Researcher: The target is a DUF3846 domain-containing protein from Nocardia, or possibly one domain of it: MHLPPHLPEHSFSLVIPPDGDMYPINLDPARALEQMYDHLDCRYVDVVRLTDRLDMWLDDEGMLRHWVNVPATSLAHLYGFTHQLYFGPVLLCSVDPDGNSIDLPAEIVGALRDRLRNATQQPYGNPNHT

The starting design is an 82-residue minibinder: MKKISTKKLKDDWYAVYPEDDEGKPYNFLPDDDDNTLEGEVFLIDLKNMEVYRAKAKIDEDDNITVIEKEKISLSEFNKLRR

Structure prediction before any mutation:
Amino acid sequence: MHLPPHLPEHSFSLVIPPDGDMYPINLDPARALEQMYDHLDCRYVDVVRLTDRLDMWLDDEGMLRHWVNVPATSLAHLYGFTHQLYFGPVLLCSVDPDGNSIDLPAEIVGALRDRLRNATQQPYGNPNHT
Amino acid sequence: MKKISTKKLKDDWYAVYPEDDEGKPYNFLPDDDDNTLEGEVFLIDLKNMEVYRAKAKIDEDDNITVIEKEKISLSEFNKLRR
Repeated sequence: MHLPPHLPEHSFSLVIPPDGDMYPINLDPARALEQMYDHLDCRYVDVVRLTDRLDMWLDDEGMLRHWVNVPATSLAHLYGFTHQLYFGPVLLCSVDPDGNSIDLPAEIVGALRDRLRNATQQPYGNPNHT
Repeated sequence: MKKISTKKLKDDWYAVYPEDDEGKPYNFLPDDDDNTLEGEVFLIDLKNMEVYRAKAKIDEDDNITVIEKEKISLSEFNKLRR
């Protein structure tokens, strides 16, 4: 999975649909939940806290309503969440000290890019992938 | 309308296949010589973010044996279940 080449240089949140055609949005803190319902096509949201500053929001009913999201599930695996599949579009965002969802700061985007780049560059012929 | 069944395999692999209304694999047919079903599953290698179309057998304990597999694109995979 690769991040889009033309992401904003300023802070943003990232929507990852199941097809991997991800796109940025900017969260309005006063309307973040409404934005989640719209972009995740859901009635109820749930959160996976990938790190203290990186949240993955998704449809709480995703397994019933959506197709498996291989890119999002692979991302969660990189952060140690290897025990389940995740379904439907997901939203990556950060959180402030008061628990509000906010856009990803640049350092978190950079860390995400590095982690995705390293994962996709594994040597040819890795013997443990069957 | 069709429900998806998922089965975790070893080493962060998953098998994914559609279920019929009775919770059984939609594309699997009984094997005449044993209590297994044979058919098509999709495999997900989460570590490498790779997906496969595969021929597999499922026994009565839900153990999956992959007979052969072919890598497919994520785009092709997503078209199969929309």

Where do they meet?

Modeller: All structures and outcomes here are predicted, and none rests on measured binding. The binder covers a largely hydrophobic patch formed by target W67, V68, V70 and P71, using I4, I44, M49, V51, L74, F77 and R81. Binder L46 lies against target T73 and S74, while binder T6, K8 and Y14 meet the target loop from T82 to L85. Binder D12 hydrogen-bonds to target H77, and binder N78 to the backbone of target P18.

Researcher: What happens with K47→L and F77→G in the binder?

Modeller: K47 grazes target H77, Q122 and H129, and F77 covers target W67, V68 and V70. The pair is predicted to be harmless but brings no gain, so the start remains the baseline, the best design so far. G77 only brushes target W67, but the binder shifts and its F42 meets that ring, perhaps compensating.

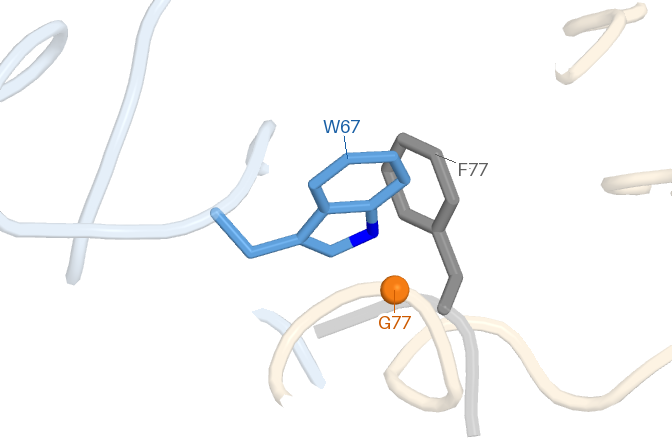
F77→G near target W67, with the old binder overlaid on the new pose, the old side chain gray, the new residue orange and the target's residues blue. These views use one predicted model apiece and draw its polar contacts as dashes; the text follows the consensus of the predictions, so the two can differ.

Researcher: And I64→V with L80→F?

Modeller: Neither original residue has a steady target contact. Predicted binding is stronger, and both changes enter the baseline. F80 lightly touches target W67, and binder F42 now packs there too. A more aromatic setting may suit the tryptophan, though neither change is tested alone.

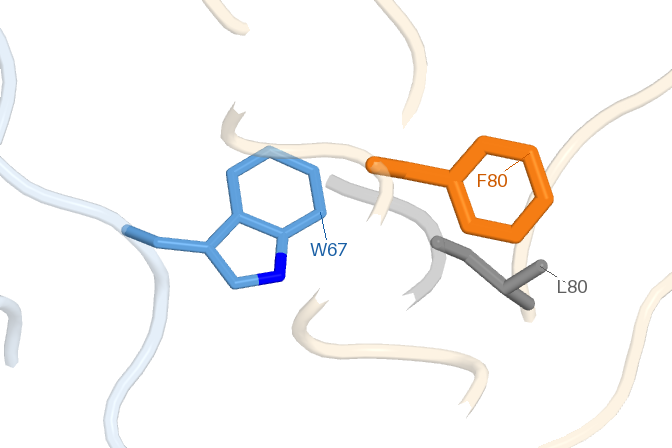
L80→F beside target W67.

Researcher: What about D12→N, Y14→W, N78→E and F80→L?

Modeller: In this baseline, D12 rests on target H77, N78 bonds to target P18, and F80 grazes target W67. Y14 packs against target Q84 and L85 and hydrogen-bonds to the backbone of T82 and Q84. Predicted binding is about the same, so the baseline stays. N12 bonds to target H77, W14 covers target H83 to L85, and E78 meets target W67. Lost packing by binder F42 and I44 may offset these gains.

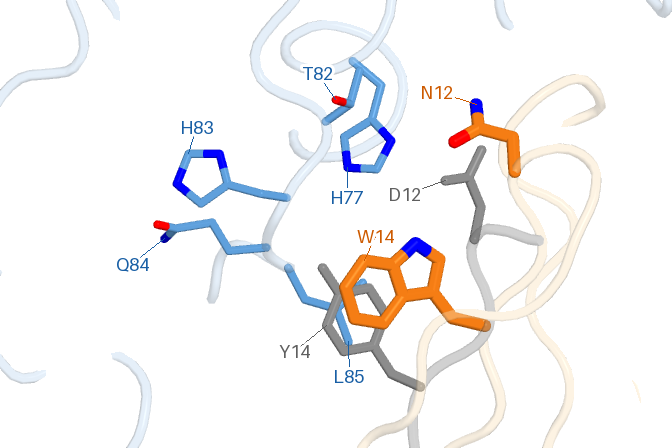
Y14→W and D12→N with target H77 and T82 to L85.

Researcher: How do M49→S and L74→W fare?

Modeller: M49 lies against target M1, P71 and S74, and L74 against target V70. The predicted effect is strongly negative. No reliable pose emerges, so it is only a guess that serine removes useful packing or tryptophan crowds the patch.

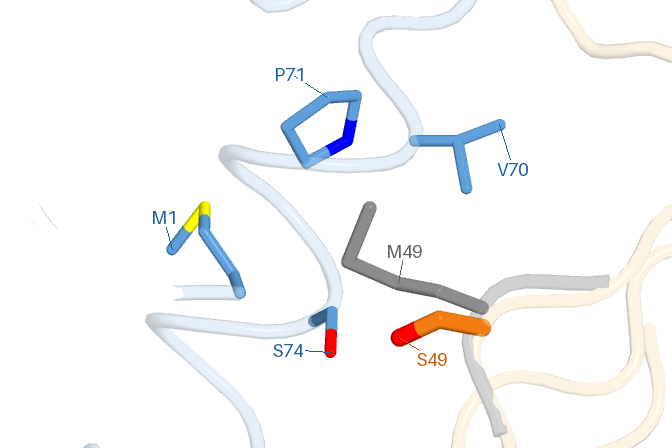
M49→S overlaid on the earlier pose, with target M1, V70, P71 and S74.

Researcher: What of F42→Y with I44→V?

Modeller: F42 contacts target W67, and I44 spans target V70 and L85. Predicted binding is much weaker. Y42 has no steady contact, and V44 reaches only target V70. The added hydroxyl may fit poorly in a nonpolar spot, while the shorter valine may leave a gap.

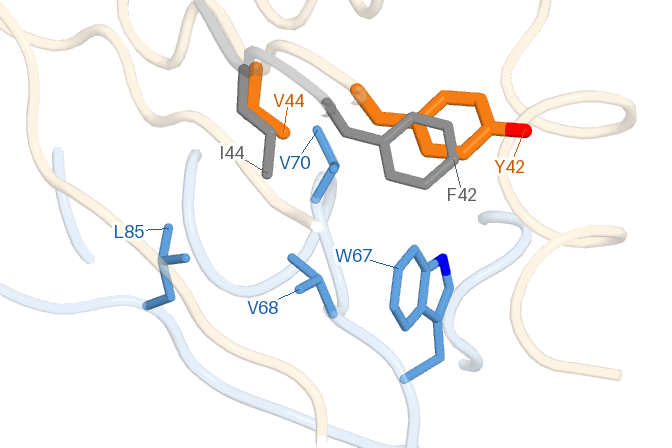
I44→V and F42→Y with target W67, V68, V70 and L85.

Researcher: And K8→Q with F77→L?

Modeller: K8 hydrogen-bonds to the backbone of target T82. F77 covers target W67, V68 and V70, and its backbone bonds to W67. This candidate is predicted to impair binding. Q8 loses its bond, and L77 retains only target W67. Since glycine at 77 is tolerated in an earlier candidate, losing the ring may not be the explanation.

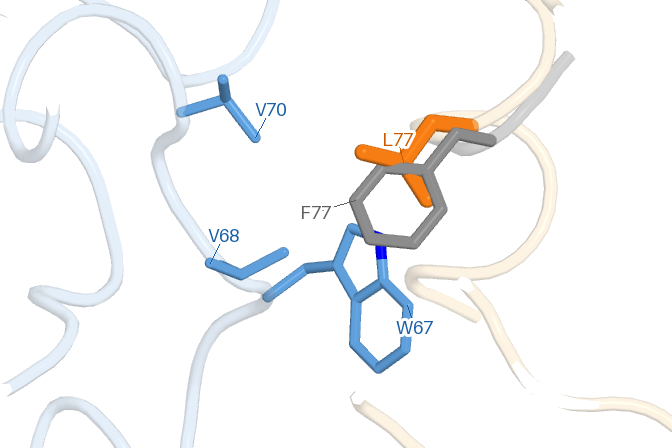
F77→L beside target W67, V68 and V70.

Researcher: Suppose T6→L, Y14→W, N78→Y and R81→L come together.

Modeller: T6 touches target L85, Y14 holds the same loop, N78 bonds to target P18, and R81 leans on target W67. The set is predicted to be very harmful. L6 adds target F87 and Y78 packs against target P18, D19 and W67, but the pose moves and W14 keeps only target L85. Binder F42 also leaves target W67. The added bulk may push the binder out of register.

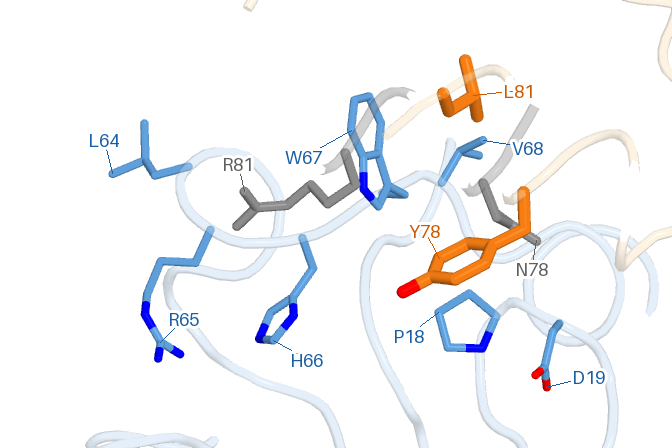
N78→Y and R81→L with target P18, D19 and L64 to V68.

Researcher: What comes of D12→L, F42→R, I44→K and N78→H?

Modeller: On the target, D12 meets H77, F42 meets W67, I44 meets V70 and L85, and N78 bonds to P18. Predicted binding is far weaker, and the binder cannot be placed with confidence. Burying positive charges against the hydrophobic patch is a plausible cause.

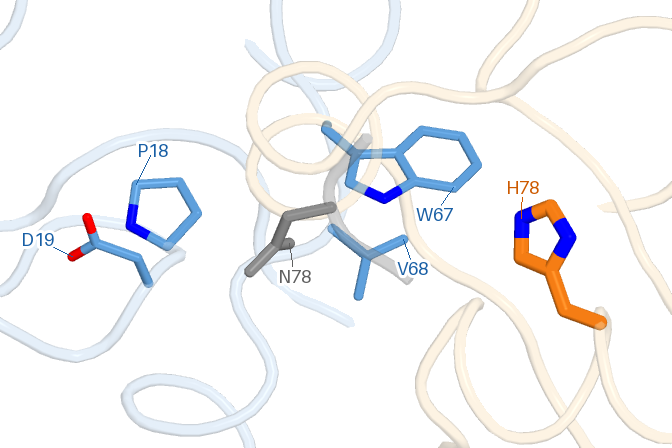
N78→H overlaid on the earlier pose, with target P18, D19, W67 and V68.

Researcher: And L46→N with F77→W?

Modeller: L46 packs against target T73 and S74, its backbone bonding to S74, while F77 sits on target W67, V68 and V70. These changes are predicted to impair binding severely. With no dependable pose, I cannot separate a loss of hydrophobic packing at 46 from possible crowding at 77.

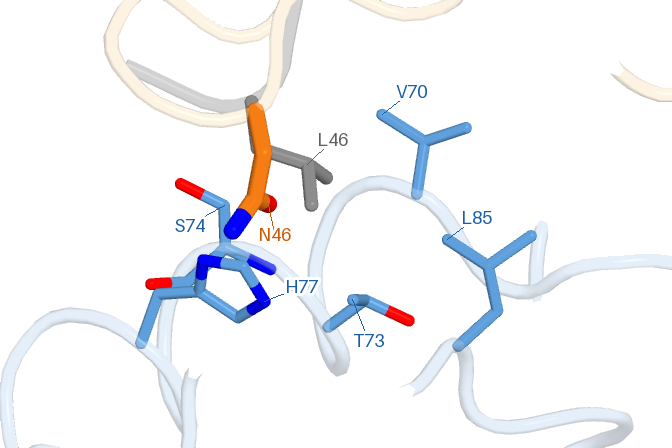
L46→N overlaid on the earlier pose, with target V70, T73, S74, H77 and L85.

Researcher: What do D12→L and Y14→R do?

Modeller: D12 touches target H77, and Y14 engages target T82, Q84 and L85. The predicted effect is negative. L12 keeps target H77, but R14 loses target Q84, and binder K8 loses its bond to target T82. A flexible, charged chain may support this loop less well than a ring.

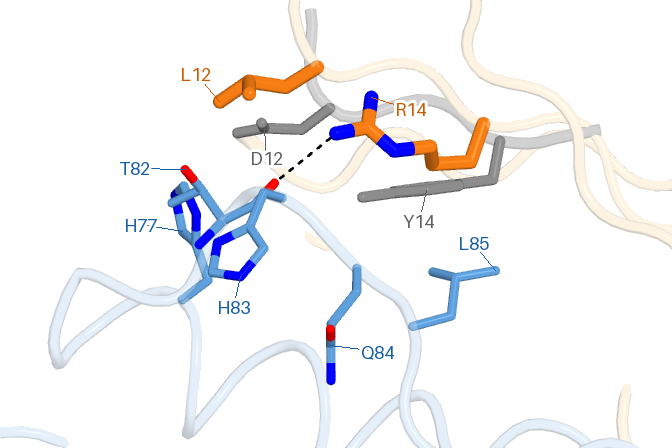
Y14→R and D12→L with target H77 and T82 to L85.

Researcher: How about T6→I, D12→L, V51→M and R81→W?

Modeller: In order, the old residues touch target L85, H77, V70 (faintly) and W67. Predicted binding is much weaker. The replacements keep those partners and add target F87 and Y124, yet binder Y14 loses target Q84 and binder F42 loses target W67. Larger hydrophobic groups may gain contacts at the expense of the existing fit.

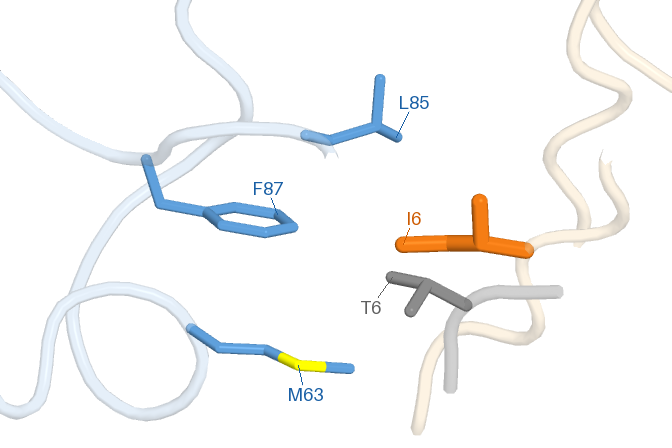
T6→I beside target M63, L85 and F87.

Researcher: And K8→Y with R81→I?

Modeller: K8 bonds to the backbone of target T82, and R81 rests on target W67. The pair is predicted to be harmful. I81 contacts target P18, D19 and W67, but Y8 finds no steady partner. The pose shifts and binder Y14 loses its hydrogen bonds, suggesting a looser hold on the target's T82 loop.

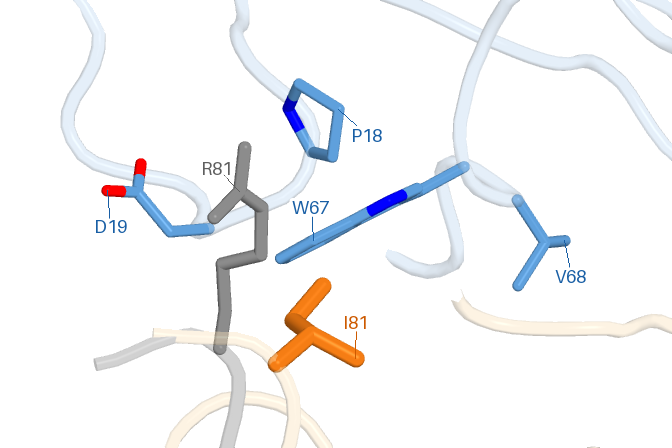
R81→I with target P18, D19, W67 and V68, the old binder overlaid on the new pose.

Researcher: What follows from D12→G, W13→Y, M49→G and R81→K?

Modeller: D12 touches target H77, W13 has no steady partner, M49 covers target M1, P71 and S74, and R81 meets target W67. Predicted binding is weaker. K81 keeps its contact, but G12 loses target H77 and G49 merely skims target S74. The glycines probably cost packing and may loosen the binder's backbone.

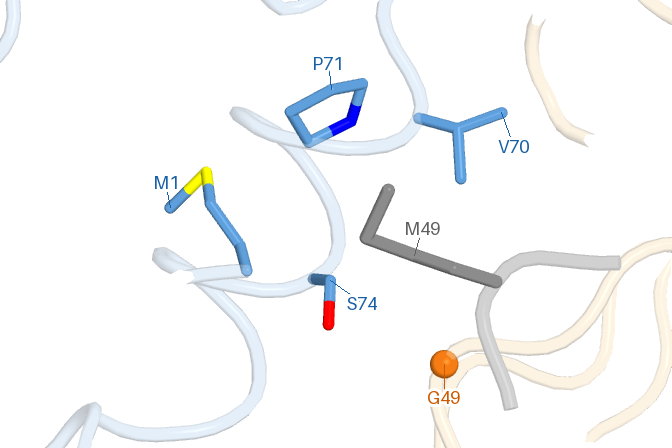
M49→G beside target M1, V70, P71 and S74.

Researcher: What about I4→L with Y14→E?

Modeller: I4 lies on target W67, and Y14 engages target T82, Q84 and L85. The predicted effect is large and negative. In a shifted pose, L4 still meets target W67, while E14 retains only target L85. Glutamate offers neither a ring nor a side-chain hydrogen-bond donor, which may explain a poor match to this loop.

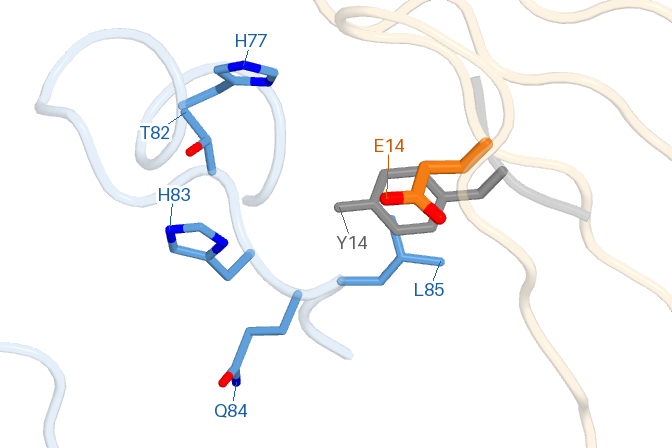
Y14→E with target H77 and T82 to L85.

Researcher: And T6→E with I44→V?

Modeller: Both old residues touch target L85, and I44 also touches target V70. This candidate is predicted to impair binding. E6 stays against target L85, an awkward neighbour for a charge, and V44 again falls short of it. That repetition suggests isoleucine's extra carbon matters, although the valine never appears alone.

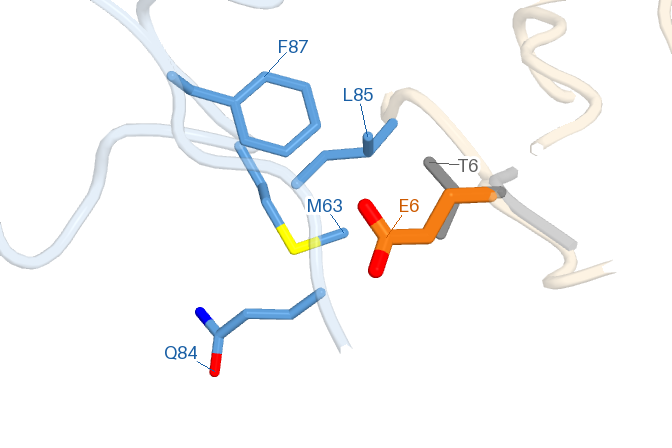
T6→E with target M63, Q84, L85 and F87.

Researcher: How do D12→Y and Y14→N compare with the baseline?

Modeller: D12 rests on target H77, and Y14 holds target T82, Q84 and L85. Together the changes are predicted to be harmful. The binder moves, Y12 meets target Y124 instead, and N14 keeps only target L85. Asparagine is probably too short to span the loop.

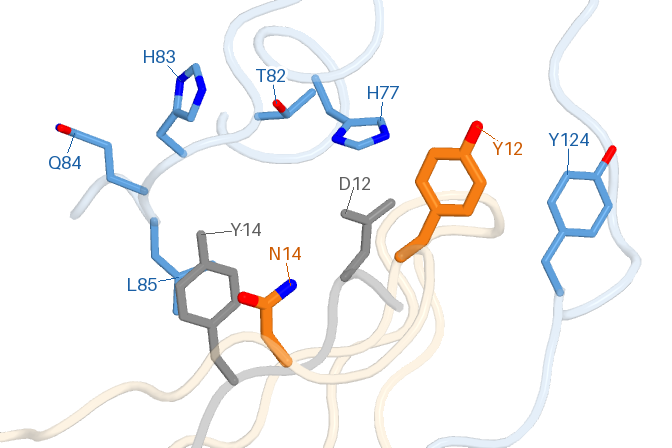
Y14→N and D12→Y with target H77, T82 to L85 and Y124.

Researcher: What of D33→E with N78→E?

Modeller: D33 has no steady target contact, and N78 bonds to the backbone of target P18. Predicted binding is weaker. E78 gives up that bond and sits against target D19, where like charges may repel. The same change appears in an earlier harmless candidate, touching target W67 instead, so context seems to matter.

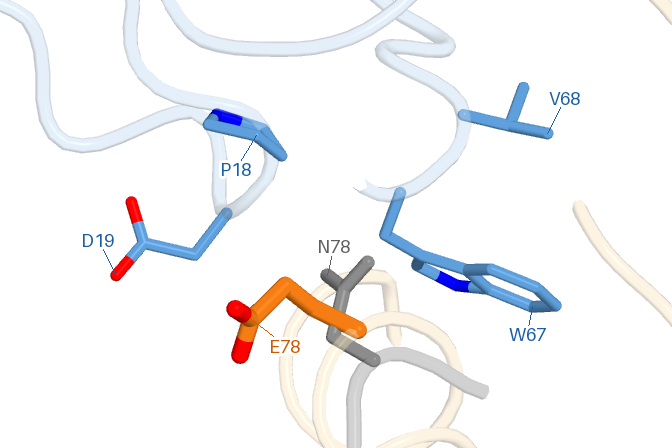
N78→E beside target P18, D19, W67 and V68.

Researcher: And Y14→W with N78→G?

Modeller: Y14 bonds to the target backbone at T82 and Q84 and packs against Q84 and L85, while N78 bonds to target P18. The pair is predicted to be helpful and joins the baseline. Those bonds disappear, but W14 spreads across target H83, Q84 and L85. Binder K79 now meets target D19, and binder F80 settles on target W67 as binder R81 leaves it. The earlier W14 candidates have larger residues at 78, so glycine may allow a closer fit, though they differ elsewhere too.

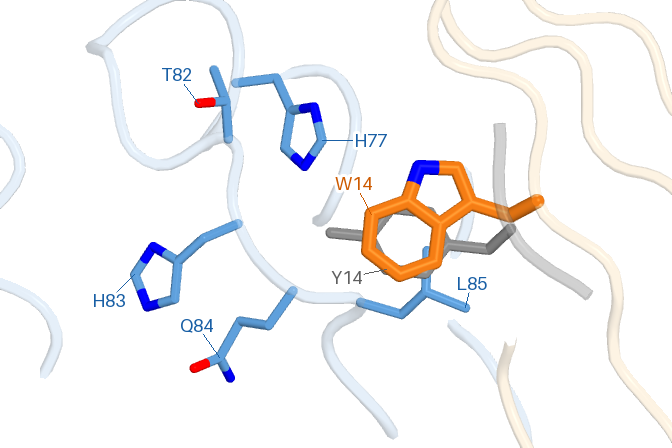
Y14→W with target H77 and T82 to L85.

Researcher: What happens with the binder's P18→L, M49→T, E50→S and K69→F?

Modeller: Of these, only M49 has steady contacts, with target M1, P71 and S74. The set is predicted to improve binding, and all of it is carried forward. T49 packs against target M1, V70 and S74 and hydrogen-bonds to S74. Binder F69 and W13 both reach target P127. These contacts may help, and replacing proline may steady the binder's strand, but no single change can take the credit.

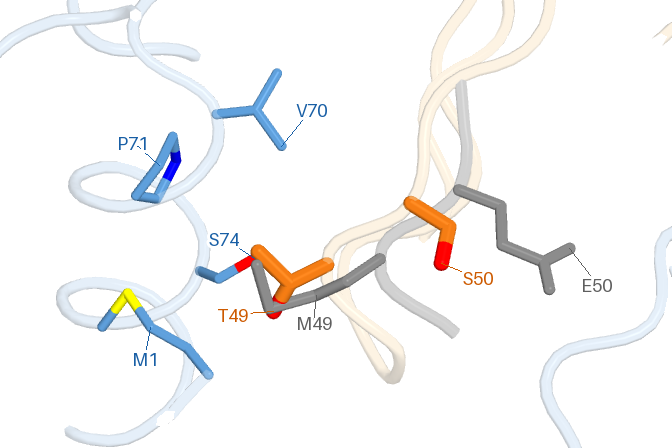
M49→T and E50→S with target M1, V70, P71 and S74.

Researcher: Which design is best overall?

Modeller: That last candidate, which carries Y14→W, P18→L, M49→T, E50→S, I64→V, K69→F, N78→G and L80→F. Its predicted binding is much stronger than the start's, and its interface is modelled with confidence. Its sequence is: MKKISTKKLKDDWWAVYLEDDEGKPYNFLPDDDDNTLEGEVFLIDLKNTSVYRAKAKIDEDDNVTVIEFEKISLSEFGKFRR

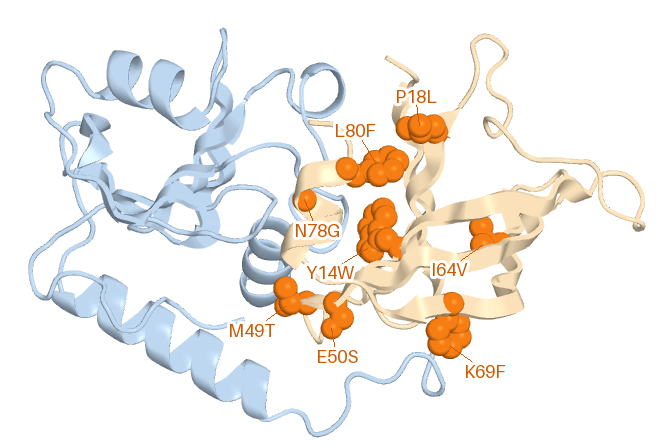
The final complex, with the target pale blue, the binder pale orange and side chains that differ from the start as orange spheres.

Researcher: So what does this target want from a binder?

Modeller: The predictions favor a close-fitting hydrophobic face: binder I4, V16, F42, F77 and F80 around target W67, binder I44, V51 and L74 on target V70, and binder L46 along the target helix at S74. Of these, F77 appears dispensable in one setting. For the target's T82 to L85 loop, they favor an aromatic ring at binder position 14, with threonine at 6 and a hydrogen-bonding lysine at 8. The best design also has a threonine at 49 that both packs and bonds, glycine at 78, and aromatic rings at 13 and 69 against target P127.

Because the changes come in groups, each preference is an inference. On that footing, the predictions favor avoiding charges at binder positions 6, 42 and 44, polar replacements at 42 and 46, valine at 44, nonaromatic residues at 14, serine or glycine at 49, and extra bulk that displaces the existing packing.